The target is the pyrin domain of human apoptosis-associated speck-like protein containing a CARD (ASC).

Target sequence: MGRARDAILDALENLTAEELKKFKLKLLSVPLREGYGRIPRGALLSMDALDLTDKLVSFYLETYGAELTANVLRDMGLQEMAGQLQAATHQ

Starting antibody Fv, numbered sequentially along each chain: VH: QITLKESGPTLVKPTQTLTLTCTFSGFSLSKDGIGVSWIRQPPGKALEWLASIWWDDDKRYNPSLKSRLTVTKDTSKNQVVLTMTNMDPVDTATYYCARNRGLIFDYWGQGTLVTVSS VL: DIQMTQSPSSLSTSVGDRVTITCRASQDIDKALAWYQQKPGKAPKLLIYDADILESGVASRFSGSGSGTDFTFTISSLQPEDVATYFCQQYLSLPPTFGQGTKLEIK

Co-folded model of the target and the binder:
């Protein structure tokens, strides 16, 4: 099953370099579900979209990783992209 | 190859403190958001989560046992240590350490049976 | 705490049969549900997480489905090596909690 992982990657690859930087900064402070750890700042800042997708899935698993990604995208004002991500993970 | 192994006493008297060590290889607690958890299984009963510790020293404890539990790590030795105070016969169980990814447990040790008896 | 209730508690069936085990959560856990296999005297083995995602290296005859409170675990064609106890686990909230298990035997 790669649907959620592919949807996350597609969303992150469509971000501009500036948007990806903002995504990472928002991710550092986004509320996390209890029991989940935060991706370390040092590792996060150097990641490209592929690395970040892998970390989101390894830290948060597919379903929550996609939800968290969509939440950060909305917080950035990227509502359409967040909606597309959520629609793709329901397919 | 990822492995974990529990070590410590197999017989403990009531009121004593249990100390168990999890030694693991094939992964590191210094990076990558990996945690190690302690889970026990009383004979014939369901698994019960006890505690988790992550690479960044974040710790979580089962609320029903929190006052009795301490978990620590030594990242350089690839070890995690569980301390459980005031042991009672009802604490007799097989104790496992496991690697956690989020809050699922993808690799487990073989377990160690700890018997609490006079 | 979120309680997990499994059904049936035990099951005896034949090699090649389709096996179905259910798990019910005491409250909505979305898809935060894992399934484990535990053979006698051995540690649990993770089979499925997020209700329906197969863990890497796990045989394709195992599958899961469900969301919310009702979940199903299926073995499409039972093999002799599948004799074990199967547990569900929720991880929506702390503490993560486990079902009591379903003992699967071959008759």
């Amino acid at each position: 099953m790669g649907r959620a992982r592919d949807a996350i990657l597609d969303a992150l690859e469509n971000l501009t370099a500036e948007e990806l930087k903002k995504f990472k900064l928002k991710l550092l402070s986004v509320p996390l579900r209890e029991g989940y750890g935060r991706i370390p700042r040092g590792a996060l800042l150097s990641m490209d979209a592929l690395d970040l997708t892998d970390k989101l899935v390894s830290f948060y698993l597919e379903t929550y990783g996609a939800e968290l990604t969509a939440n950060v995208l909305r917080d950035m004002g990227l509502q359409e992209m967040a909606g597309q991500l959520q629609a793709a993970t329901h397919q | 190859q990822i492995t974990l192994k529990e070590s410590g006493p197999t017989l403990v008297k009531p009121t004593q403190t249990l100390t168990l060590t999890c030694t693991f290889s094939g992964f590191s607690l210094s990076k990558d958001g990996i945690g190690v958890s302690w889970i026990r299984q009383p004979p014939g009963k369901a698994l019960e989560w006890l505690a988790s510790i992550w690479w960044d020293d974040d710790k979580r404890y089962n609320p029903s046992l929190k006052s009795r539990l301490t978990v620590t790590k030594d990242t350089s030795k690839n070890q995690v240590v569980l301390t459980m105070t005031n042991m009672d016969p009802v604490d007799t169980a097989t104790y496992y350490c496991a690697r956690n990814r989020g809050l699922i447990f993808d690799y487990w040790g073989q377990g160690t049976l700890v018997t609490v008896s006079s | 705490d979120i309680q997990m209730t499994q059904s049936p508690s035990s099951l005896s069936t034949s090699v090649g049969d389709r096996v179905t085990i259910t798990c019910r959560a005491s409250q909505d856990i979305d898809k935060a549900l894992a399934w484990y296999q535990q053979k006698p005297g051995k540690a649990p083995k993770l089979l499925i997480y997020d209700a329906d995602i197969l863990e890497s290296g796990v045989a394709s005859r195992f599958s899961g489905s469900g969301s919310g409170t009702d979940f199903t675990f299926t073995i499409s064609s039972l093999q002799p090596e599948d004799v074990a106890t199967y547990f569900c686990q929720q991880y929506l909230s702390l503490p993560p909690t486990f079902g009591q298990g379903t003992k699967l035997e071959i008759k």

Every structure and change in binding described here comes from prediction rather than measurement.

## Step 1: Light-chain 92

Relative to the starting design, our first template, light-chain Leu92 to Trp leaves the predicted association about the same. Both side chains rest against the target's Arg33, and the larger ring finds no new partner. The template keeps Leu.

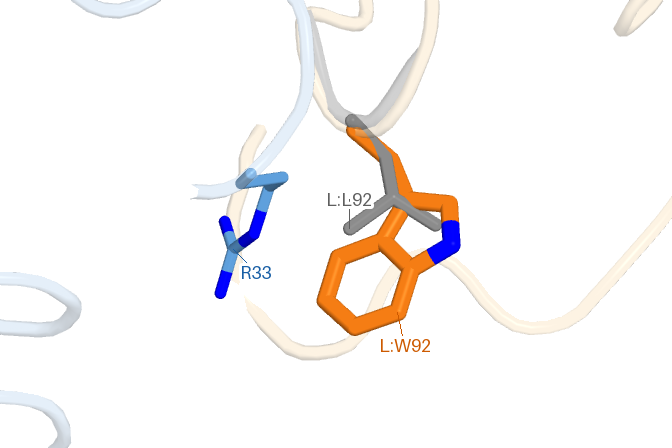
Light-chain Leu92 to Trp beside target Arg33, with the old side chain gray, the new one orange and the target blue. In every panel, a dashed line is a polar contact in that particular model; the text counts only contacts that most of the models share.

## Step 2: Heavy-chain 101 and 103

The variant with heavy-chain Arg101 to Lys and Leu103 to Gly is predicted to bind far less strongly than the template. Arg101 grazes target Ser58 and Leu61, while Leu103 lies against target Gly35. The variant cannot be placed reliably on the target, so no new contacts explain the loss. Both substitutions are dropped.

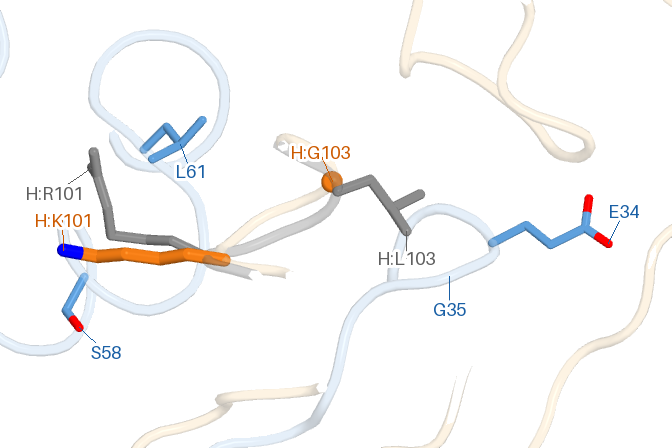
Heavy-chain Arg101 to Lys and Leu103 to Gly, with target Glu34, Gly35, Ser58 and Leu61.

## Step 3: Heavy-chain 102, light-chain 92

Consider heavy-chain Gly102 to Ala with light-chain Leu92 to Trp, which slightly improves predicted binding. Gly102 only skims the target, whereas Ala nestles against target Tyr36 and Leu61. Trp92 stays on target Arg33 and was neutral alone, so the gain probably comes from the new methyl group filling a small hydrophobic gap. Both substitutions enter the template.

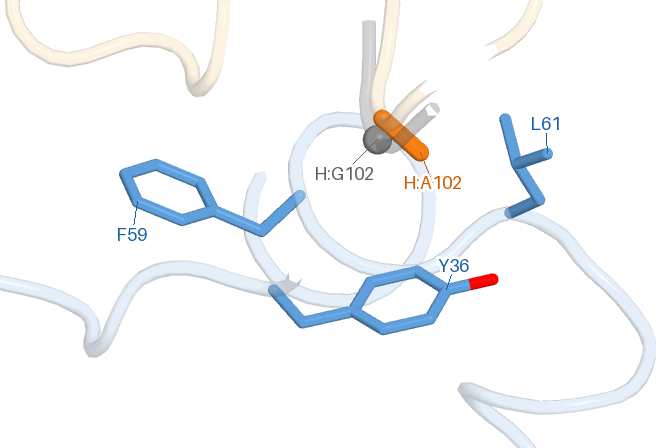
Heavy-chain Gly102 to Ala, with target Tyr36, Phe59 and Leu61.

## Step 4: Light-chain 91

With light-chain Tyr91 to Phe in place, the target is predicted to be engaged better. The ring stays on target Leu61, and the residue's backbone gains a hydrogen bond to target Tyr36. Heavy-chain Leu103 also reaches that tyrosine, and light-chain Leu94 forms a backbone hydrogen bond with target Glu34. Removing the hydroxyl may let the loops settle closer. Phe91 is kept.

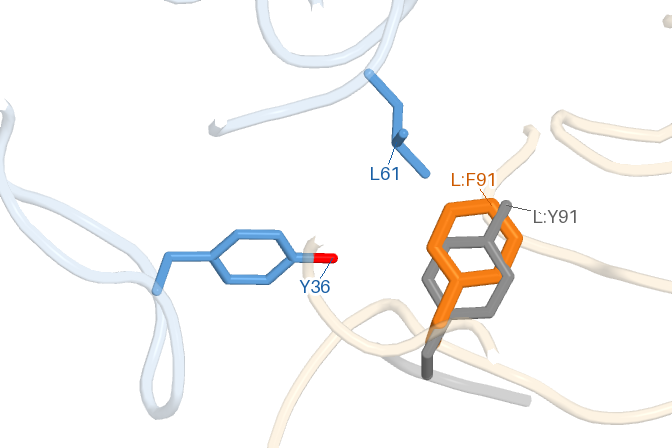
Light-chain Tyr91 to Phe, with target Tyr36 and Leu61.

## Step 5: Heavy-chain 60, light-chain 32

Once heavy-chain Arg60 to Tyr and light-chain Ala32 to Phe are introduced, the antibody is predicted to bind more tightly. Two marginal contacts become substantial: the Tyr covers target Glu34 and Gly35, and the Phe meets target Arg33, Thr63 and Tyr64.

Heavy-chain Trp54 now hydrogen-bonds to the backbone of target Gly35 and lies along Tyr36 and Gly37. The added aromatic packing apparently outweighs a lost salt bridge between heavy-chain Asp32 and target Lys55. Both substitutions are carried forward.

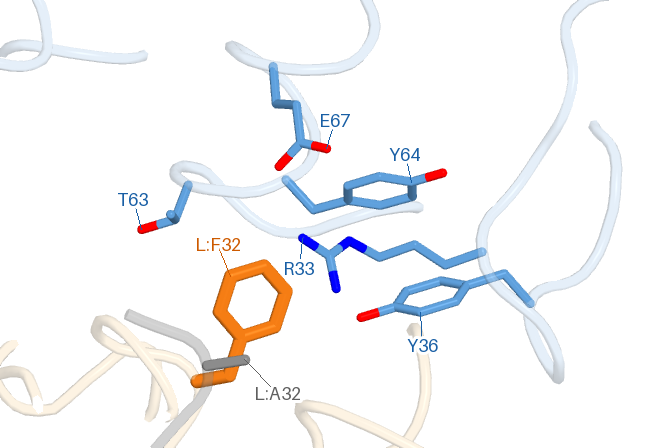
Light-chain Ala32 to Phe, with target Arg33, Tyr36, Thr63, Tyr64 and Glu67.

## Step 6: Heavy-chain 60, light-chain 53

Relative to the template, heavy-chain Tyr60 to Ser with light-chain Ile53 to His greatly weakens the predicted association. Ser loses hold of target Glu34 and Gly35, and heavy-chain Trp54 loses its hydrogen bond. His53 keeps the contact with target Glu62, adds a hydrogen bond to it and reaches target Met1. The missing Tyr ring seems the likelier cause, though it is not isolated here. Neither substitution stays.

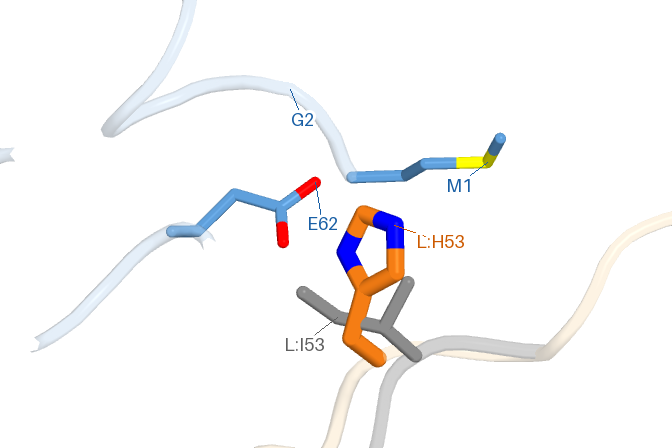
Light-chain Ile53 to His, with target Met1, Gly2 and Glu62.

## Step 7: Heavy-chain 102

The heavy-chain Ala102 to His variant is predicted to bind far less strongly. In the template, Ala fits among the target's Tyr36, Tyr60 and Leu61 and shares a backbone hydrogen bond with its Phe59. His keeps that packing and reaches target Tyr64, but trades the Phe59 bond for one to the backbone of target Tyr60. A bulky, polar ring probably fits this small space poorly, despite the extra contact. Ala stays.

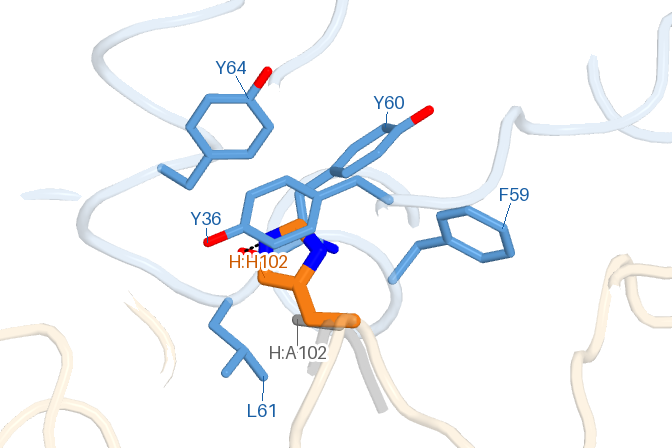
Heavy-chain Ala102 to His, with target Tyr36, Phe59, Tyr60, Leu61 and Tyr64.

## Step 8: Heavy-chain 60

Consider heavy-chain Tyr60 to Arg, which worsens predicted binding. Arg only brushes target Gly35 and makes no salt bridge with neighboring Glu34. Heavy-chain Trp54 again loses its hydrogen bond, and the returning salt bridge between heavy-chain Asp32 and target Lys55 does not compensate. This lone reversal shows that Tyr contributes in its own right, perhaps because a flat ring suits the exposed backbone around a glycine. Tyr remains.

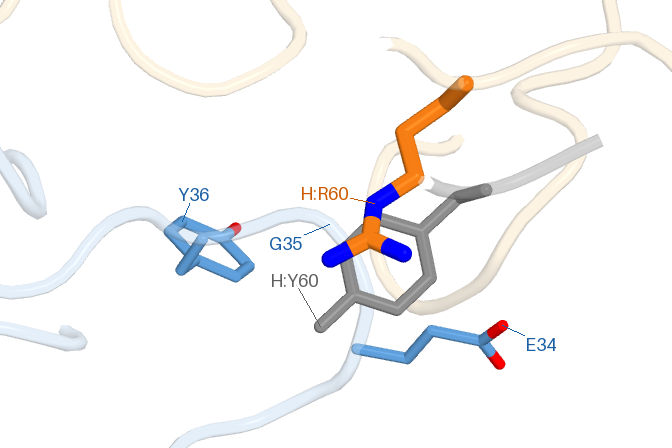
Heavy-chain Tyr60 to Arg, with target Glu34, Gly35 and Tyr36.

## Step 9: Heavy-chain 33 and 104

With heavy-chain Gly33 to Phe and Ile104 to Tyr in place, predicted engagement is far worse. Gly33 lightly touches target Pro40 and Phe59, and Ile104 presses on target Leu61. Crowding by either new ring is plausible, but the variant has no dependable modelled position to confirm it. Both are discarded.

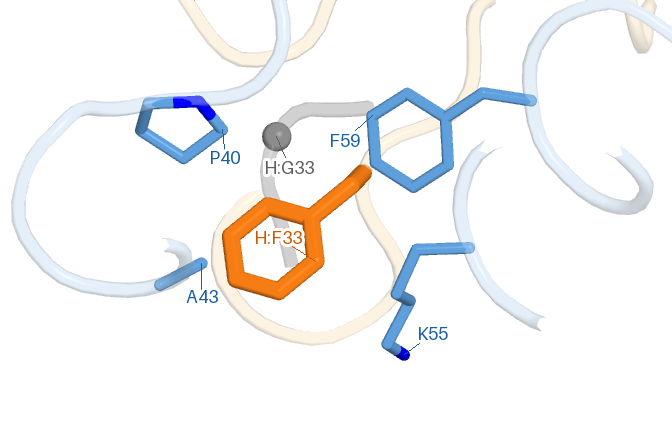
Heavy-chain Gly33 to Phe, with target Pro40, Ala43, Lys55 and Phe59.

## Step 10: Light-chain 53

Once light-chain Ile53 to Tyr is made, the antibody is expected to bind about as before. Tyr keeps the contact with target Glu62 and extends to Met1, a chain end that may be too mobile to offer much. The template retains Ile.

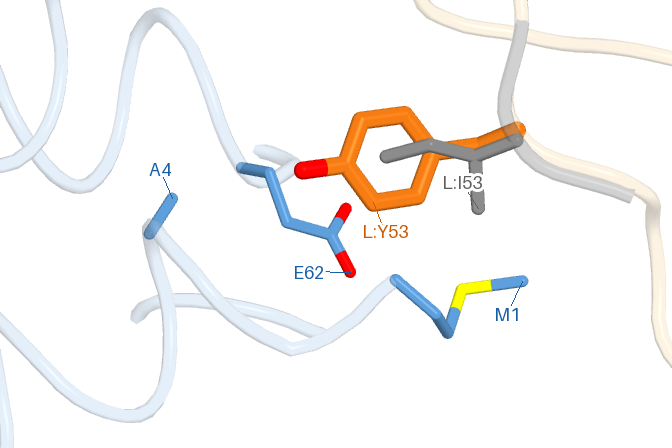
Light-chain Ile53 to Tyr, with target Met1, Ala4 and Glu62.

## Step 11: Heavy-chain 54 and 102

Compared with the template, heavy-chain Trp54 to Thr with Ala102 to Phe sharply weakens the computed association. Thr gives up all of Trp's hold on target Gly35 through Gly37. Phe102 meets target Gly35 and Tyr36 but loses Tyr60, Leu61 and the backbone bond to Phe59. One side chain seems too short and the other too large, and either could account for the loss. Neither is kept.

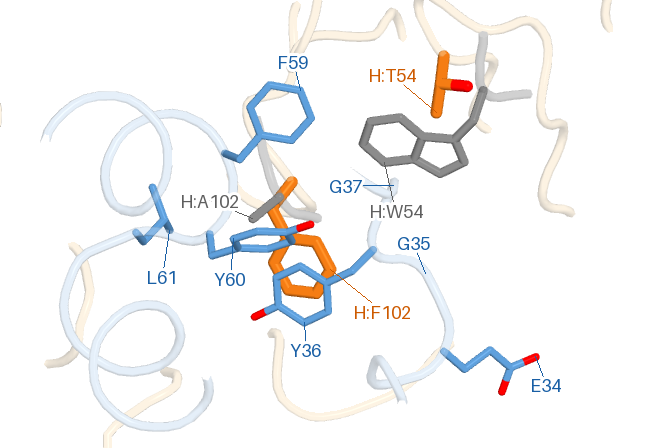
Heavy-chain Trp54 to Thr and Ala102 to Phe, with target Glu34 through Gly37 and Phe59 through Leu61.

## Step 12: Light-chain 53 and 92

The variant with light-chain Ile53 to His and Trp92 to Asp is predicted to bind about as strongly as the template. His, like Ile, sits against target Glu62. Asp92 preserves a backbone hydrogen bond to target Arg33 and replaces ring packing with a salt bridge, apparently an even trade. Tolerance of His53 here adds to the suspicion on heavy-chain Ser60 in step 6. The template is unchanged.

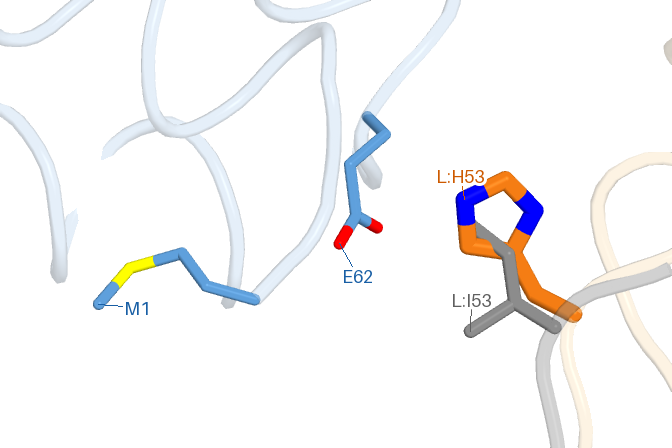
Light-chain Ile53 to His, with target Met1 and Glu62.

## Step 13: Heavy-chain 60 and 102

Take heavy-chain Tyr60 to Arg with Ala102 to Gly, which greatly worsens predicted binding. The antibody shifts, Arg scarcely reaches target Gly35, and heavy-chain Trp54 loses its grip on that loop. Gly102 gives up Ala's packing, and its backbone bond moves from target Phe59 to Ser58. The loss exceeds that from Arg alone, suggesting that the methyl matters when the Tyr is absent. Both are dropped.

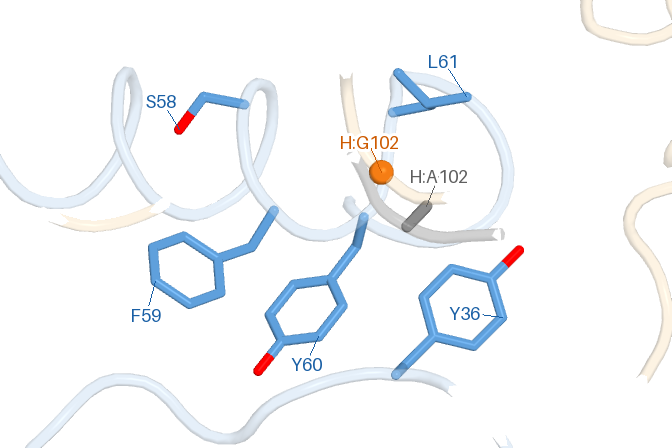
Heavy-chain Ala102 to Gly, with target Tyr36 and Ser58 through Leu61.

## Step 14: Heavy-chain 54, light-chain 50

With heavy-chain Trp54 to Tyr and light-chain Asp50 to Ile in place, modelled engagement is far worse. Tyr still covers the target's Gly35 loop and hydrogen-bonds to its backbone. Ile touches target Leu61, Glu62 and Thr63, but cannot reproduce Asp's hydrogen bonds to the backbone of the latter two or to the Thr63 side chain. Covering those polar groups without a partner may be the cost, though Tyr54 cannot be cleared. Neither advances.

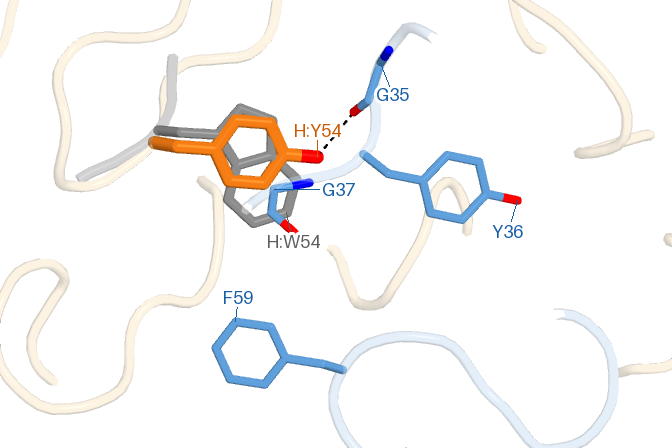
Heavy-chain Trp54 to Tyr, with target Gly35, Tyr36, Gly37 and Phe59.

## Step 15: Heavy-chain 102, light-chain 92

Once heavy-chain Ala102 to Gly and light-chain Trp92 to Leu are made, predicted binding is about as before. Gly loses Ala's packing but keeps the backbone bond to target Phe59, while Leu only grazes target Arg33. New contacts from light-chain Asp30 and Lys31 to target His90 may compensate. The small gain of step 3 thus seems to depend on context. The template keeps Ala and Trp.

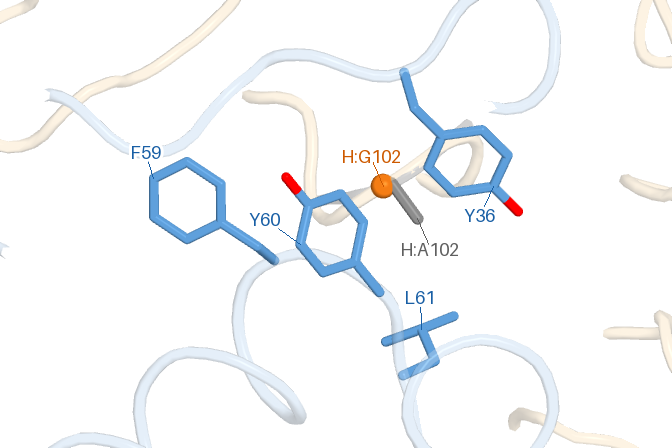
Heavy-chain Ala102 to Gly, with target Tyr36, Phe59, Tyr60 and Leu61.

## Step 16: Heavy-chain 34, light-chain 30

Relative to the template, heavy-chain Ile34 to Met with light-chain Asp30 to Asn slightly strengthens the predicted association. Met just reaches target Phe59, where Ile had no lasting contact, and Asn skims target Thr63 as Asp did. Removing a negative charge near target Glu67 might help, but these faint contacts do not explain the gain. Both join the template.

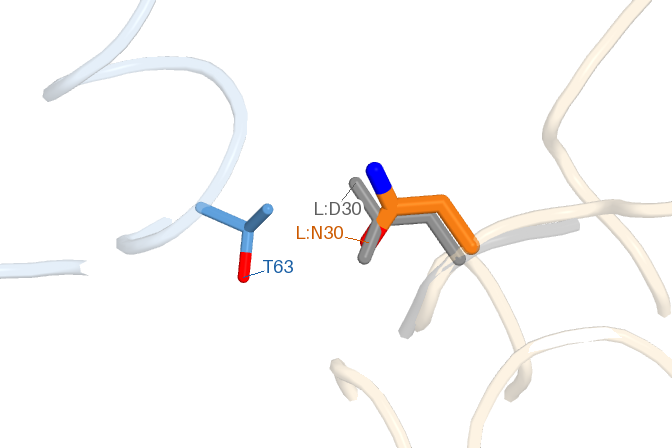
Light-chain Asp30 to Asn, with target Thr63.

## Step 17: Heavy-chain 60 and 102

On the updated template, the variant with heavy-chain Tyr60 to Arg and Ala102 to Gly is again predicted to bind far less strongly. Both positions fall back to glancing contacts, the backbone bond to target Phe59 disappears, and heavy-chain Trp54 loses its bond to target Gly35. The step 16 substitutions do not rescue this pair, which is set aside.

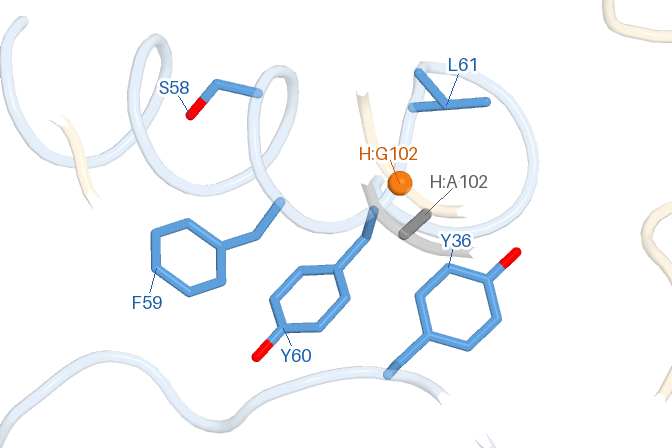
Heavy-chain Ala102 to Gly, with target Tyr36 and Ser58 through Leu61.

## Step 18: Heavy-chain 102, light-chain 94

Consider heavy-chain Ala102 to Ile with light-chain Leu94 to Arg, which worsens computed binding. Ile keeps Ala's packing partners but, like His and Phe, loses the backbone bond to target Phe59. Arg94 gains a salt bridge to target Glu34 while giving up Leu's contact with Gly35. Excess bulk at 102 would fit the earlier results, although Arg may contribute. Neither is retained.

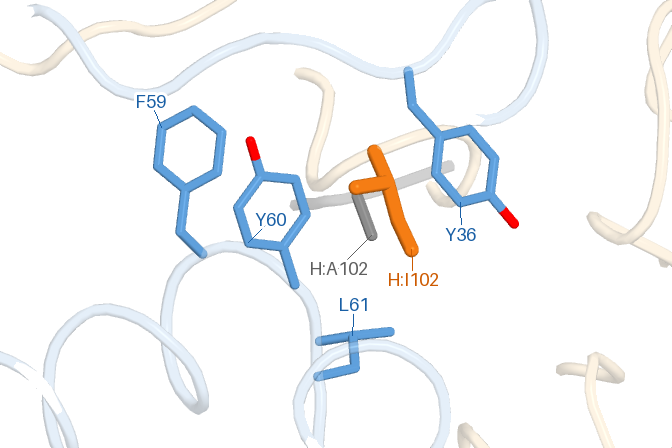
Heavy-chain Ala102 to Ile, with target Tyr36, Phe59, Tyr60 and Leu61.

## Step 19: Heavy-chain 101, light-chain 50

With heavy-chain Arg101 to Thr and light-chain Asp50 to Ser in place, predicted engagement is far worse. Thr exchanges packing against target Leu61 for a hydrogen bond to the backbone of target Ser58. Ser50 loses Asp's bonds to target Glu62 and Thr63. The bonds from heavy-chain Ala102 to target Phe59 and from light-chain Tyr49 to target Glu62 also vanish. Asp50 again looks important, though it is never changed alone. The template stands.

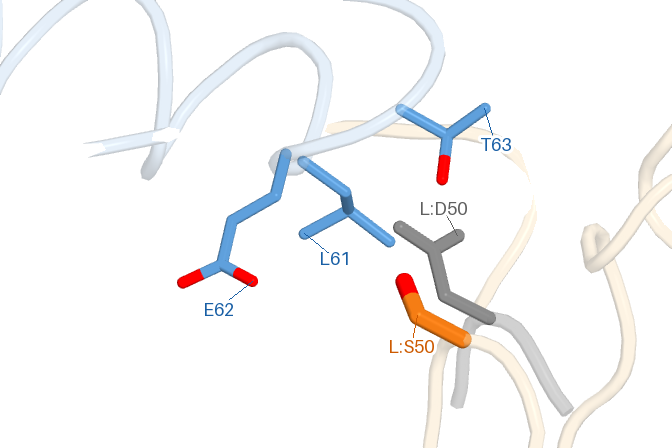
Light-chain Asp50 to Ser, with target Leu61, Glu62 and Thr63.

## The resulting design

The best design is the template from step 16, predicted to bind far better than the start, with a confidently modelled interface. It carries heavy-chain Ile34 to Met, Arg60 to Tyr and Gly102 to Ala, plus light-chain Asp30 to Asn, Ala32 to Phe, Tyr91 to Phe and Leu92 to Trp.

Final sequence: VH: QITLKESGPTLVKPTQTLTLTCTFSGFSLSKDGMGVSWIRQPPGKALEWLASIWWDDDKYYNPSLKSRLTVTKDTSKNQVVLTMTNMDPVDTATYYCARNRALIFDYWGQGTLVTVSS VL: DIQMTQSPSSLSTSVGDRVTITCRASQDINKFLAWYQQKPGKAPKLLIYDADILESGVASRFSGSGSGTDFTFTISSLQPEDVATYFCQQFWSLPPTFGQGTKLEIK

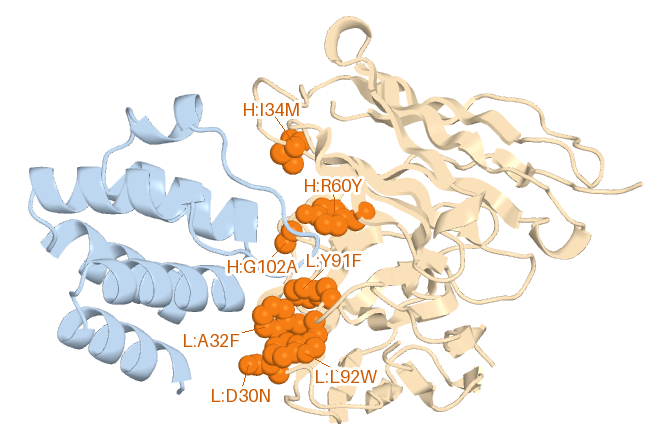
The final complex, with the target pale blue, the antibody pale orange and side chains that differ from the start as orange spheres.

## What this target wants

The predictions favor a binder that grips two stretches of the target, Arg33 to Pro40 and Phe59 to Tyr64. Along the first, they favor aromatic rings: heavy-chain Tyr60 has the most direct support, and Trp54 and Trp55 cover the loop beyond it. Along the second, they favor hydrophobic packing around target Leu61, from light-chain Phe91 and Tyr49 and heavy-chain Ile104 and Arg101, with light-chain Asp50 supplying hydrogen bonds beside it. Bridging the two stretches are an aromatic at light-chain 32 and a small residue, preferably Ala, at heavy-chain 102.

Light-chain 53 and 92 tolerate variety. The predictions argue against bulk at heavy-chain 102 and against removing the ring at heavy-chain 60. From paired substitutions only, they also caution against replacing light-chain Asp50 or heavy-chain Gly33, Trp54, Arg101, Leu103 and Ile104. No variant that gains a salt bridge improves predicted binding, so close fit and backbone hydrogen bonds appear to count for more here than added charge pairs.